The starting design was a 64-residue minibinder with three helices, set against the large ribosomal subunit protein uL14m from Dikarya.

The target sequence, which may be one domain of the protein: MINLKTMLYVADNSGAQMAECINILKSGKYARIGDEIVVVIQKIRSSSMSTGSLNANRIRRGDIKHALVIRTKKETRRKDGRSIRFDDNACILINKKEPIGTRILGVVSAELKYKGWSKILSLAQKVV

The starting binder: DELTLEEFRKFPRPMLENLLRVFSRIVKEDEEEEEKGILDDYYRRLKADAIRTRDMLKQVLAEQ

Structure prediction before any mutation:
């Protein structure tokens, strides 16, 4: 589960590398996979700064963005009684529910489908 | 798109407090790196932006 002050990896190609959770957009104290949060960008990828391979919306340290939680270290209970967890807390950056990047790095959780994030699933190479 | 004072005024107070904490930390870290002479021009510009954001957050919080 993600709480305030949680540091997340940004697992997309938006240009950001790390972000810190400053708000959770649902009722409740914690964000789970598939929940929307507000973050401040803490670290930018070096390749984004040096390549000149930029989209129209450059991401900078200190930017305040909405993000979608795609992986959590804390276990997520599934209906079949199994649990899934990941090695990191990860998110992707979004704007008005649309991804800012064009690709997701690593795996995403199938729970995103249940919460209506099908467009995000299409950017992932592997769903678990 | 940089946030304005009016946009910050719409944020819940706990979110504003968290933002102030984060930007105060960023400014402090940038000041320490500048003191050591290791803050390059890119981050010097970001420091100026962070100071403006911190000061806007202080103003909005003081109004409440």
């Amino acid at each position: 589960m993600i709480n305030l002050k949680t540091m997340l990896y940004v697992a997309d190609n938006s240009g950001a590398q790390m972000a810190e959770c400053i708000n959770i957009l649902k009722s409740g104290k914690y964000a789970r996979i598939g929940d929307e949060i507000v973050v401040v960008i803490q670290k930018i990828r070096s390749s984004s700064m040096s390549t000149g391979s930029l989209n129209a919306n450059r991401i900078r340290r200190g930017d305040i963005k909405h993000a979608l939680v795609i992986r959590t270290k804390k276990e997520t209970r599934r209906k079949d009684g199994r649990s899934i967890r990941f090695d990191d807390n990860a998110c992707i950056l979004i704007n008005k529910k649309e991804p800012i990047g064009t690709r997701i790095l690593g795996v995403v959780s199938a729970e995103l489908k249940y919460k209506g994030w099908s467009k995000i699933l299409s950017l992932a190479q592997k769903v678990v | 798109d940089e946030l304005t004072l009016e946009e910050f005024r719409k944020f819940p107070r706990p979110m504003l407090e968290n933002l102030l904490r984060v930007f105060s930390r960023i400014v402090k870290e940038d000041e320490e790196e500048e003191e050591k002479g290791i803050l390059d021009d890119y981050y010097r510009r970001l420091k100026a932006d962070a100071i403006r954001t911190r000061d806007m957050l202080k103003q909005v919080l003081a109004e409440q």

All structures and changes in binding described here came from a computational assessment of predicted interfaces, and none was measured.

The binder's second helix lay across the target's strands. Its Met15, Leu19, Val22 and Phe23, with Phe8 from the first helix, covered a nonpolar patch formed by target Ile22, Val38, Val40 and Ile64. Salt bridges flanked the patch: binder Arg21 and Arg25 paired with target Glu20, while binder Asp30 and Asp49 paired with Arg61 and Arg60, respectively, in a target loop. Each new design was made from, and compared with, the best so far, called the parent sequence. Replacements were always in the binder.

Relative to the parent sequence, tyrosine in place of Val22 and isoleucine in place of Phe23 greatly weakened the predicted association. Both original residues had rested on target Val40. The binder now adopted a different pose, with Tyr22 lying against target Val38 and Ile64 and hydrogen bonding to His66, while its Ile23 only grazed target Asn23 and Val38. New hydrogen bonds evidently did not make up for leaving the original seat, and the starting design remained the parent sequence.

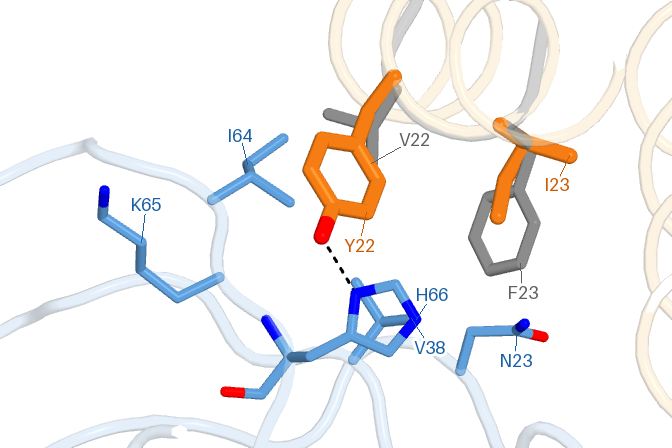
Tyrosine in place of Val22 and isoleucine in place of Phe23 near target Val38, Ile64 and His66, with the old binder laid onto the new pose, old side chains gray, new ones orange and target residues blue. Each close-up shows one of several predicted models, with close polar atoms joined by dashes; some don't hold up in repeat predictions, and the text doesn't count them.

Tyrosine in place of Phe23, glutamate in place of Arg25, tyrosine in place of Asp30 and isoleucine in place of Leu46 probably impaired binding severely, according to the model. The original residues had supplied packing on target Val40, Gly62, Arg60 and Arg61, along with salt bridges to Glu20 and Arg61. No reliable placement emerged, so there were no new contacts to inspect, and the loss could not be assigned to any one replacement.

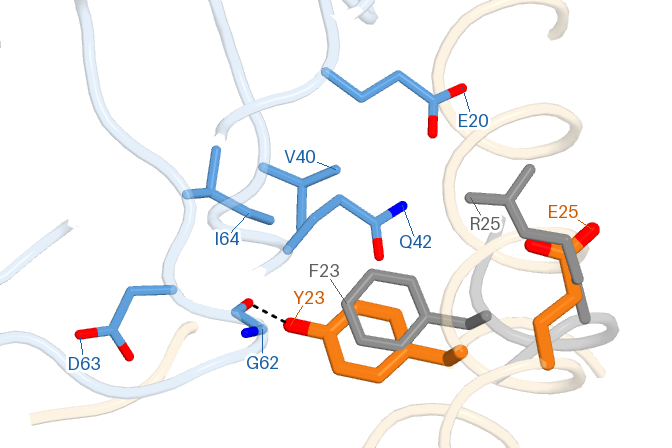
Tyrosine in place of Phe23 and glutamate in place of Arg25, with target Glu20, Val40 and Gly62.

Arginine in place of Asn18 gave a far worse predicted binder. On the second helix, Asn18 had leaned on target Ile22 and hydrogen bonded to its backbone. The variant could not be positioned with confidence. A long, positive side chain may have been a poor substitute for a short amide at this close approach, especially with target Lys5 nearby.

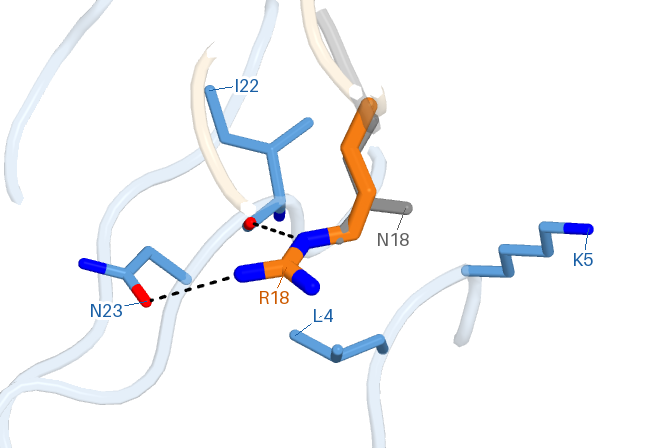
Arginine in place of Asn18, with target Leu4, Lys5, Ile22 and Asn23.

From what the model said, lysine in place of Leu46 likely diminished binding sharply. This third-helix leucine had lain against target Arg60 and Arg61, whose long carbon stems can accept nonpolar packing. The new arrangement was uncertain, but bringing a positive charge beside two arginines was a plausible cause.

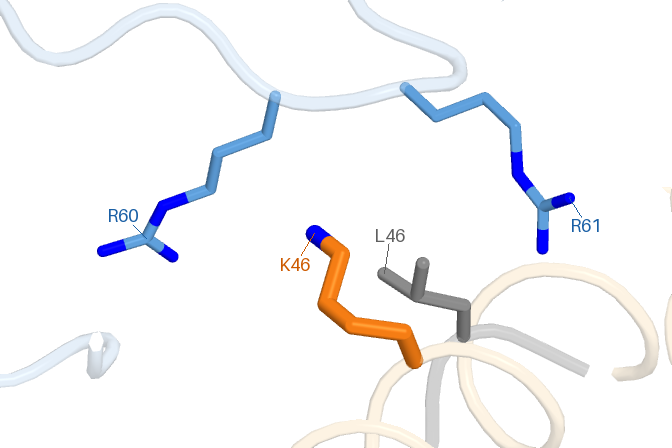
Lysine in place of Leu46, with target Arg60 and Arg61.

Compared with the parent sequence, glutamate in place of Arg25, this time alone, greatly weakened the modelled association. Arg25 had formed a salt bridge with target Glu20, and the variant had no dependable pose. Reversing the charge presumably turned attraction into repulsion, which suggested that the salt bridges around the nonpolar patch deserved as much care as the patch itself.

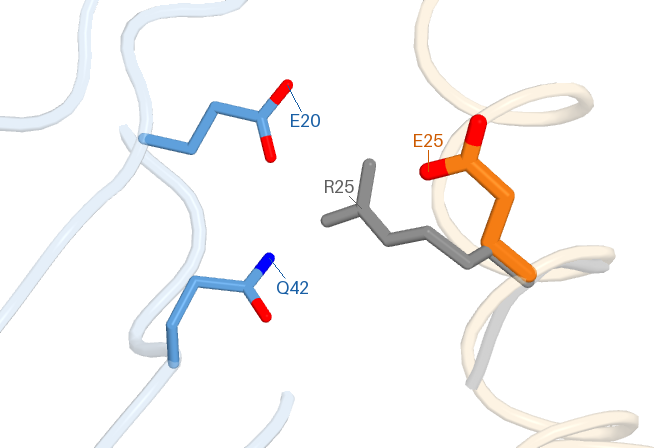
Glutamate in place of Arg25, laid onto the earlier pose, with target Glu20 and Gln42.

Histidine in place of Met15, valine in place of Ile26, leucine in place of Tyr42 and glutamate in place of Asp49 probably did great harm to predicted binding. Met15 had spread over target Ile22, Asn23 and Val38, and Ile26 had just reached target Gln42 and Arg61. On the third helix, Tyr42 had met target Ile44 and Asp49 had paired with target Arg60. Trading flexible methionine for a polar ring might have disturbed the patch, but with no trustworthy structure the cause stayed open.

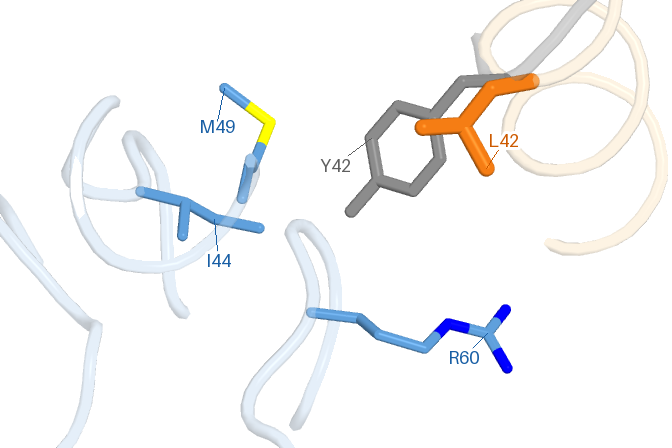
Leucine in place of Tyr42, laid onto the earlier pose, with target Ile44, Met49 and Arg60.

Leucine in place of Asn18, serine in place of Asp40, glutamate in place of Tyr42 and aspartate in place of Tyr43 made a much worse binder in the calculation. Leucine's side chain could not reproduce the hydrogen bond to the backbone of target Ile22, and the rings that had rested on target Ile44 and Arg61 were gone. Asp40, in a binder loop, had made no lasting contact. The model could not settle on a placement, and these effects could not be separated.

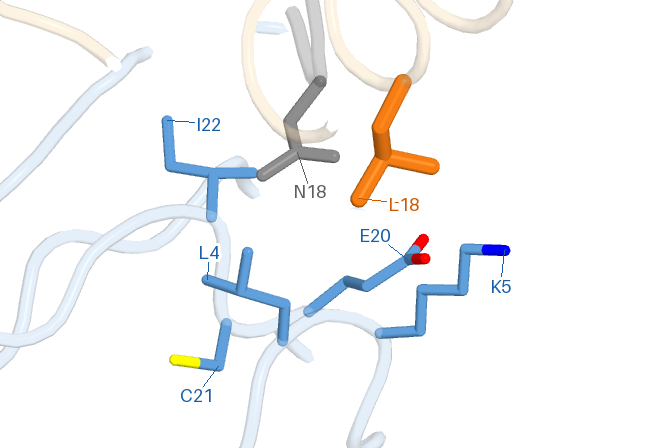
Leucine in place of Asn18, with target Leu4, Lys5, Glu20 and Ile22.

By the model's account, glutamine in place of Arg21 and tyrosine in place of Phe23 likely reduced binding a great deal. Arg21 had paired with target Glu20 while lying against the similarly charged target Lys5, so a neutral glutamine would remove an attraction along with a repulsion. Tyrosine added a hydroxyl to the ring that had covered target Val40 and Gly62. Either could have contributed, as the resulting complex was too uncertain to interpret.

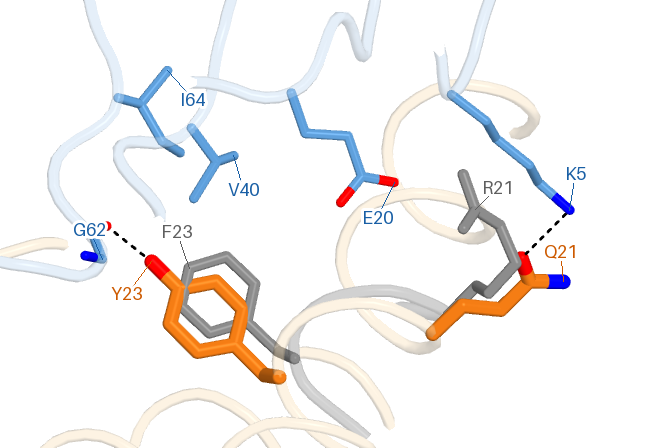
Glutamine in place of Arg21 and tyrosine in place of Phe23, with target Lys5, Glu20, Val40 and Gly62.

Against the parent sequence, aspartate in place of Leu39 weakened the computed association. Neither side chain at this binder loop position touched the target consistently, so the contacts did not explain the result.

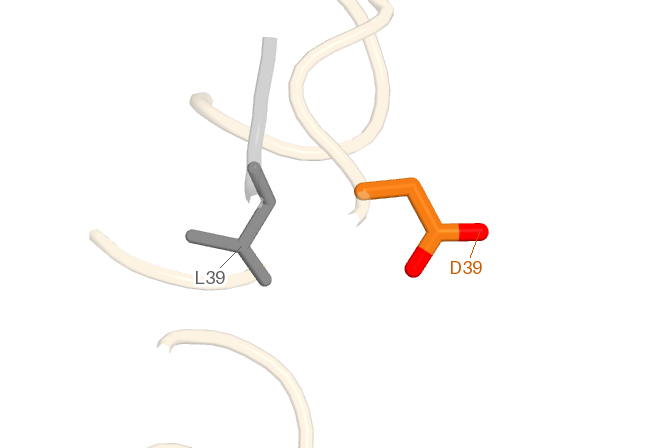
Aspartate in place of Leu39, with the old binder laid onto the new pose and no target residue close enough to draw.

Asparagine in place of Phe23 was predicted to impair binding heavily. The phenyl ring had covered target Val40 and Gly62, and without it the binder found no convincing seat. Glycine leaves its backbone open to a flat ring, and a small polar amide probably could neither cover that surface nor suit the neighbouring valine.

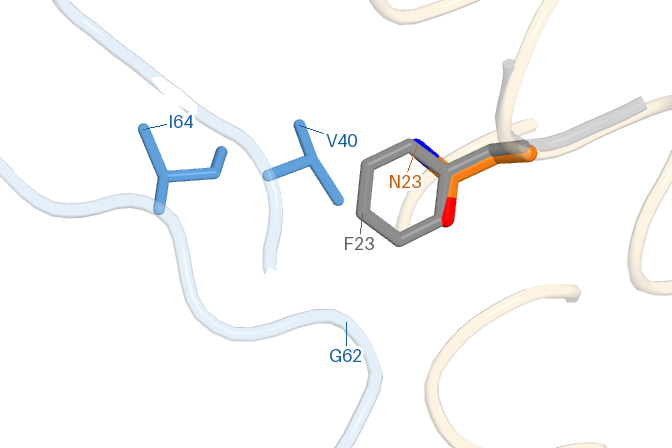
Asparagine in place of Phe23, laid onto the earlier pose, with target Val40, Gly62 and Ile64.

Tyrosine in place of Leu19 produced a far poorer predicted binder. Leu19 had reached from the second helix to target Ile22 and Ile64, in the middle of the nonpolar patch. No reliable pose showed where tyrosine went, but its larger, rigid ring may not have fitted. The parent sequence was still the starting design.

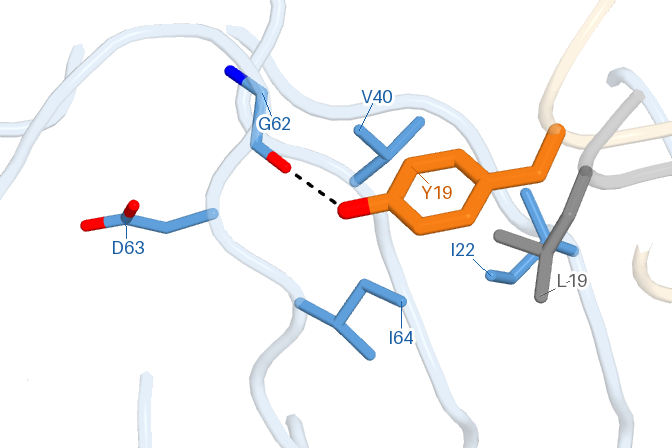
Tyrosine in place of Leu19, with target Ile22, Val40 and Ile64.

From what the model said, arginine in place of Asp1, alanine in place of Leu19, phenylalanine in place of Ile26 and glutamate in place of Tyr42 likely enhanced binding. Where Ile26 had only brushed target Gln42 and Arg61, Phe26 pressed against both and against Val40. Ala19 kept just a light touch on target Ile22, Glu42 traded tyrosine's packing on target Ile44 for a faint contact with Arg58, and position 1 still had no steady partner. Elsewhere, binder Phe11, Asn18 and Val22 gained packing on target Ile64, Leu4 and Glu20, respectively, while binder Leu46 came away from target Arg60.

One reading was that the new ring filled a loosely occupied space while the smaller residue at 19 let the helix settle, although no replacement was tested alone. All four were carried into the new parent sequence.

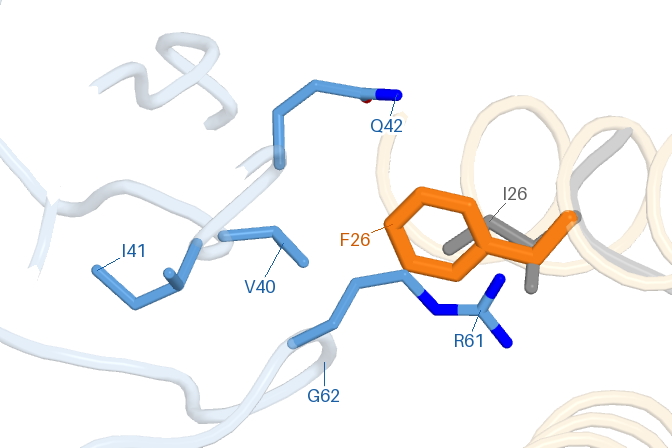
Phenylalanine in place of Ile26, with target Val40, Gln42 and Arg61.

Relative to this parent sequence, serine in place of Ala50 did not appreciably alter the predicted association. The third-helix alanine had scarcely reached target Arg61, whereas serine hydrogen bonded to it. Such a bond may gain little when both partners could otherwise bond to water. The serine was not kept.

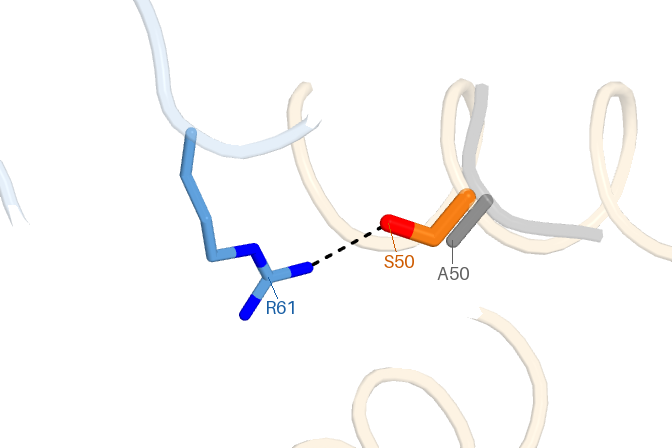
Serine in place of Ala50, with target Arg61.

Serine in place of Phe26 and tyrosine in place of Asp30 probably impaired binding greatly, as modelled. Ser26 retained only a glancing contact with target Gln42, and Tyr30 lay against target Arg61 where aspartate had formed a salt bridge. Binder Glu29 took over that pairing and Phe23 gained target Ile64. However, binder Arg21 and Val22 lost their contacts with target Glu20, and binder Arg25 lost a hydrogen bond to target Gln42. The disturbance thus appeared to spread along the helix.

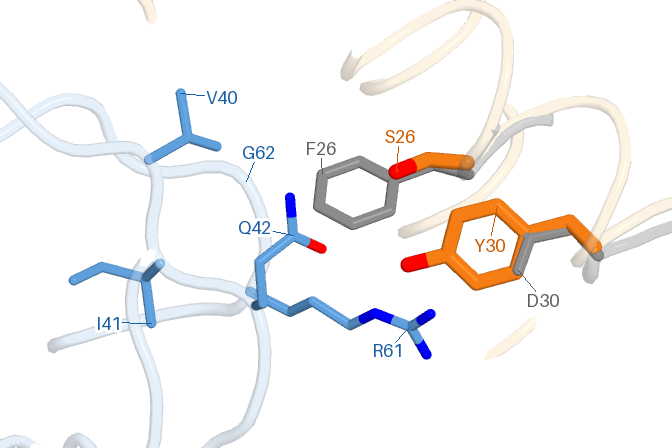
Serine in place of Phe26 and tyrosine in place of Asp30, with target Val40, Gln42 and Arg61.

Glutamine in place of Asn18 and serine in place of Phe26 yielded a much worse predicted binder. Asn18 had rested on target Leu4 and Ile22, and Phe26 on target Val40, Gln42 and Arg61; the variant could not be placed securely. Both designs that removed the ring had fared badly, which suggested that it mattered, though each had carried another replacement.

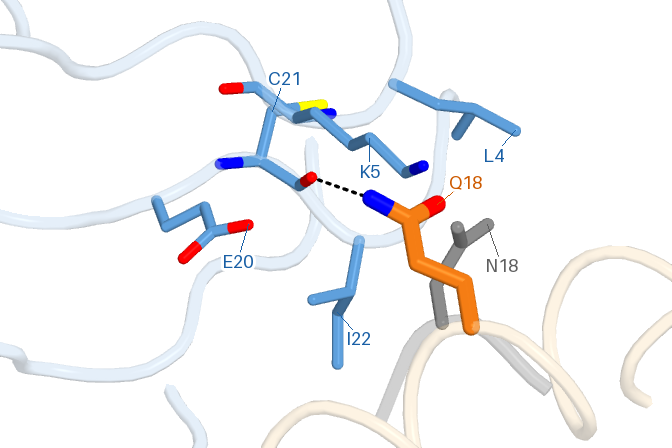
Glutamine in place of Asn18, with target Leu4, Lys5, Glu20 and Ile22.

According to the model, lysine in place of Leu3 likely enhanced binding. In the binder's opening loop, leucine had lain against target Ile64, whereas lysine hydrogen bonded to the backbone of target Gly62. Since binder Phe8 and Phe11 already covered Ile64, a long polar side chain reaching a separate anchor may have been more useful than further packing. Lys3 joined the parent sequence.

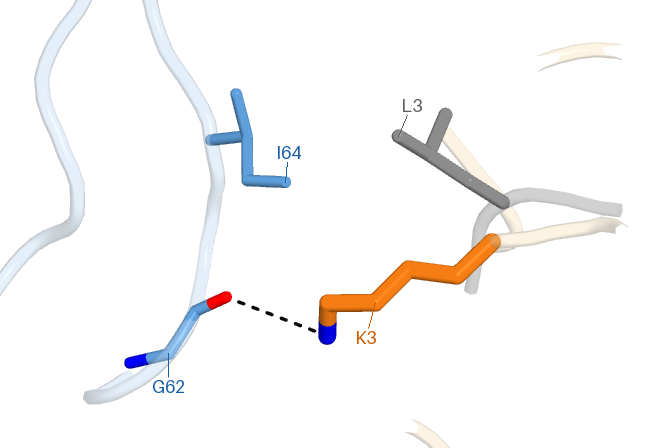
Lysine in place of Leu3, with target Gly62 and Ile64.

Compared with that parent sequence, tyrosine in place of Lys3 weakened the predicted association. It exchanged the bond to target Gly62 for packing on target Ile64 and a hydrogen bond to that residue's backbone. Leucine and tyrosine had both engaged Ile64 and both trailed lysine, suggesting that the Gly62 bond or the positive charge was the useful feature. Lys3 stayed.

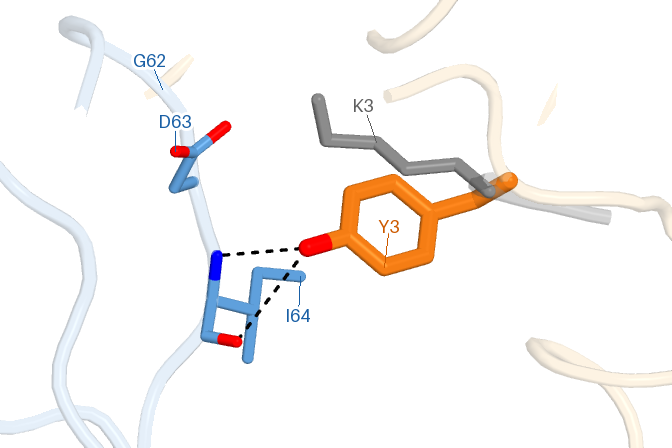
Tyrosine in place of Lys3, with target Gly62, Asp63 and Ile64.

Alanine in place of Asn18 and isoleucine in place of Val22 probably improved binding, by the model's estimate. Ala18 let go of target Leu4 but stayed against target Ile22. The binder's own Ile22 met target Glu20 and Val40, just as valine had. Its extra carbon may have filled the same space more snugly, while compact alanine suited a position where longer side chains had appeared only in poor designs. Their contributions were not separated, and both entered the parent sequence.

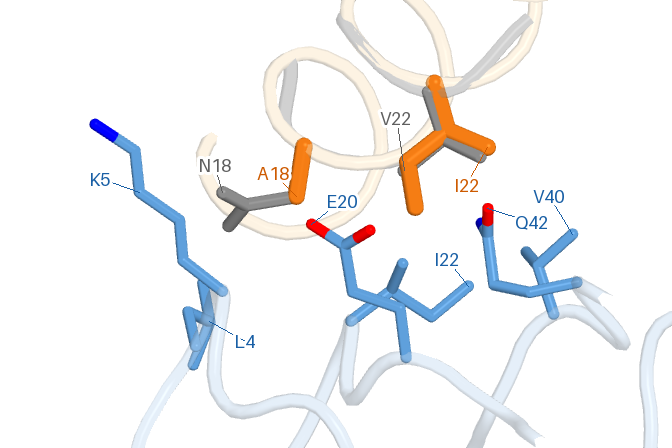
Isoleucine in place of Val22 and alanine in place of Asn18, with target Leu4, Glu20, Ile22 and Val40.

Proline in place of Arg1 brought essentially no change in predicted binding. Arginine had lacked a steady partner, whereas proline settled against target Ile64. More cover for this already well-covered residue apparently added little, and Arg1 was retained.

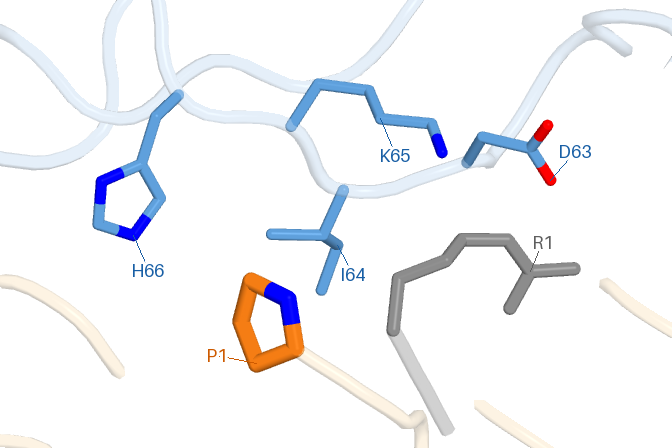
Proline in place of Arg1, with target Asp63, Ile64, Lys65 and His66.

The best design overall therefore carried Arg1, Lys3, Ala18, Ala19, Ile22, Phe26 and Glu42. It was predicted to bind far better than the starting design, and its interface was modelled with confidence.

Its sequence: REKTLEEFRKFPRPMLEAALRIFSRFVKEDEEEEEKGILDDEYRRLKADAIRTRDMLKQVLAEQ

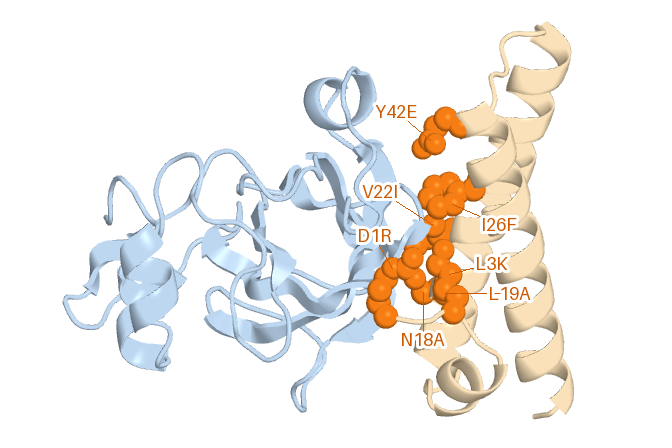
The whole final complex, with the target pale blue, the binder pale orange and the side chains that differ from the start as orange spheres.

Taken together, the predictions favoured a binder whose second helix laid a closely fitted nonpolar face on the target's strands. That face had methionine at 15 over target Ile22 and Val38, small side chains at 18 and 19, a branched aliphatic residue at 22, and phenylalanines at 23 and 26 around target Val40. The preferences at 18, 19, 22 and 26 rested partly on combined replacements, and position 15 was never varied alone. Binder Phe8 and Phe11 covered target Ile64, while lysine at 3 reached the backbone of target Gly62.

Around that face, the predictions favoured complementary chemistry: arginine at binder position 25 for target Glu20, and an acid at 30 with leucine at 46 for target Arg61. They disfavoured an acid at 25, a positive charge at 18 or 46, a bulky ring at 19 and a small polar residue at 23, and probably also at 26. An added contact or hydrogen bond was not enough by itself to improve predicted binding, which seemed to depend more on matching side-chain size and charge to each part of the target.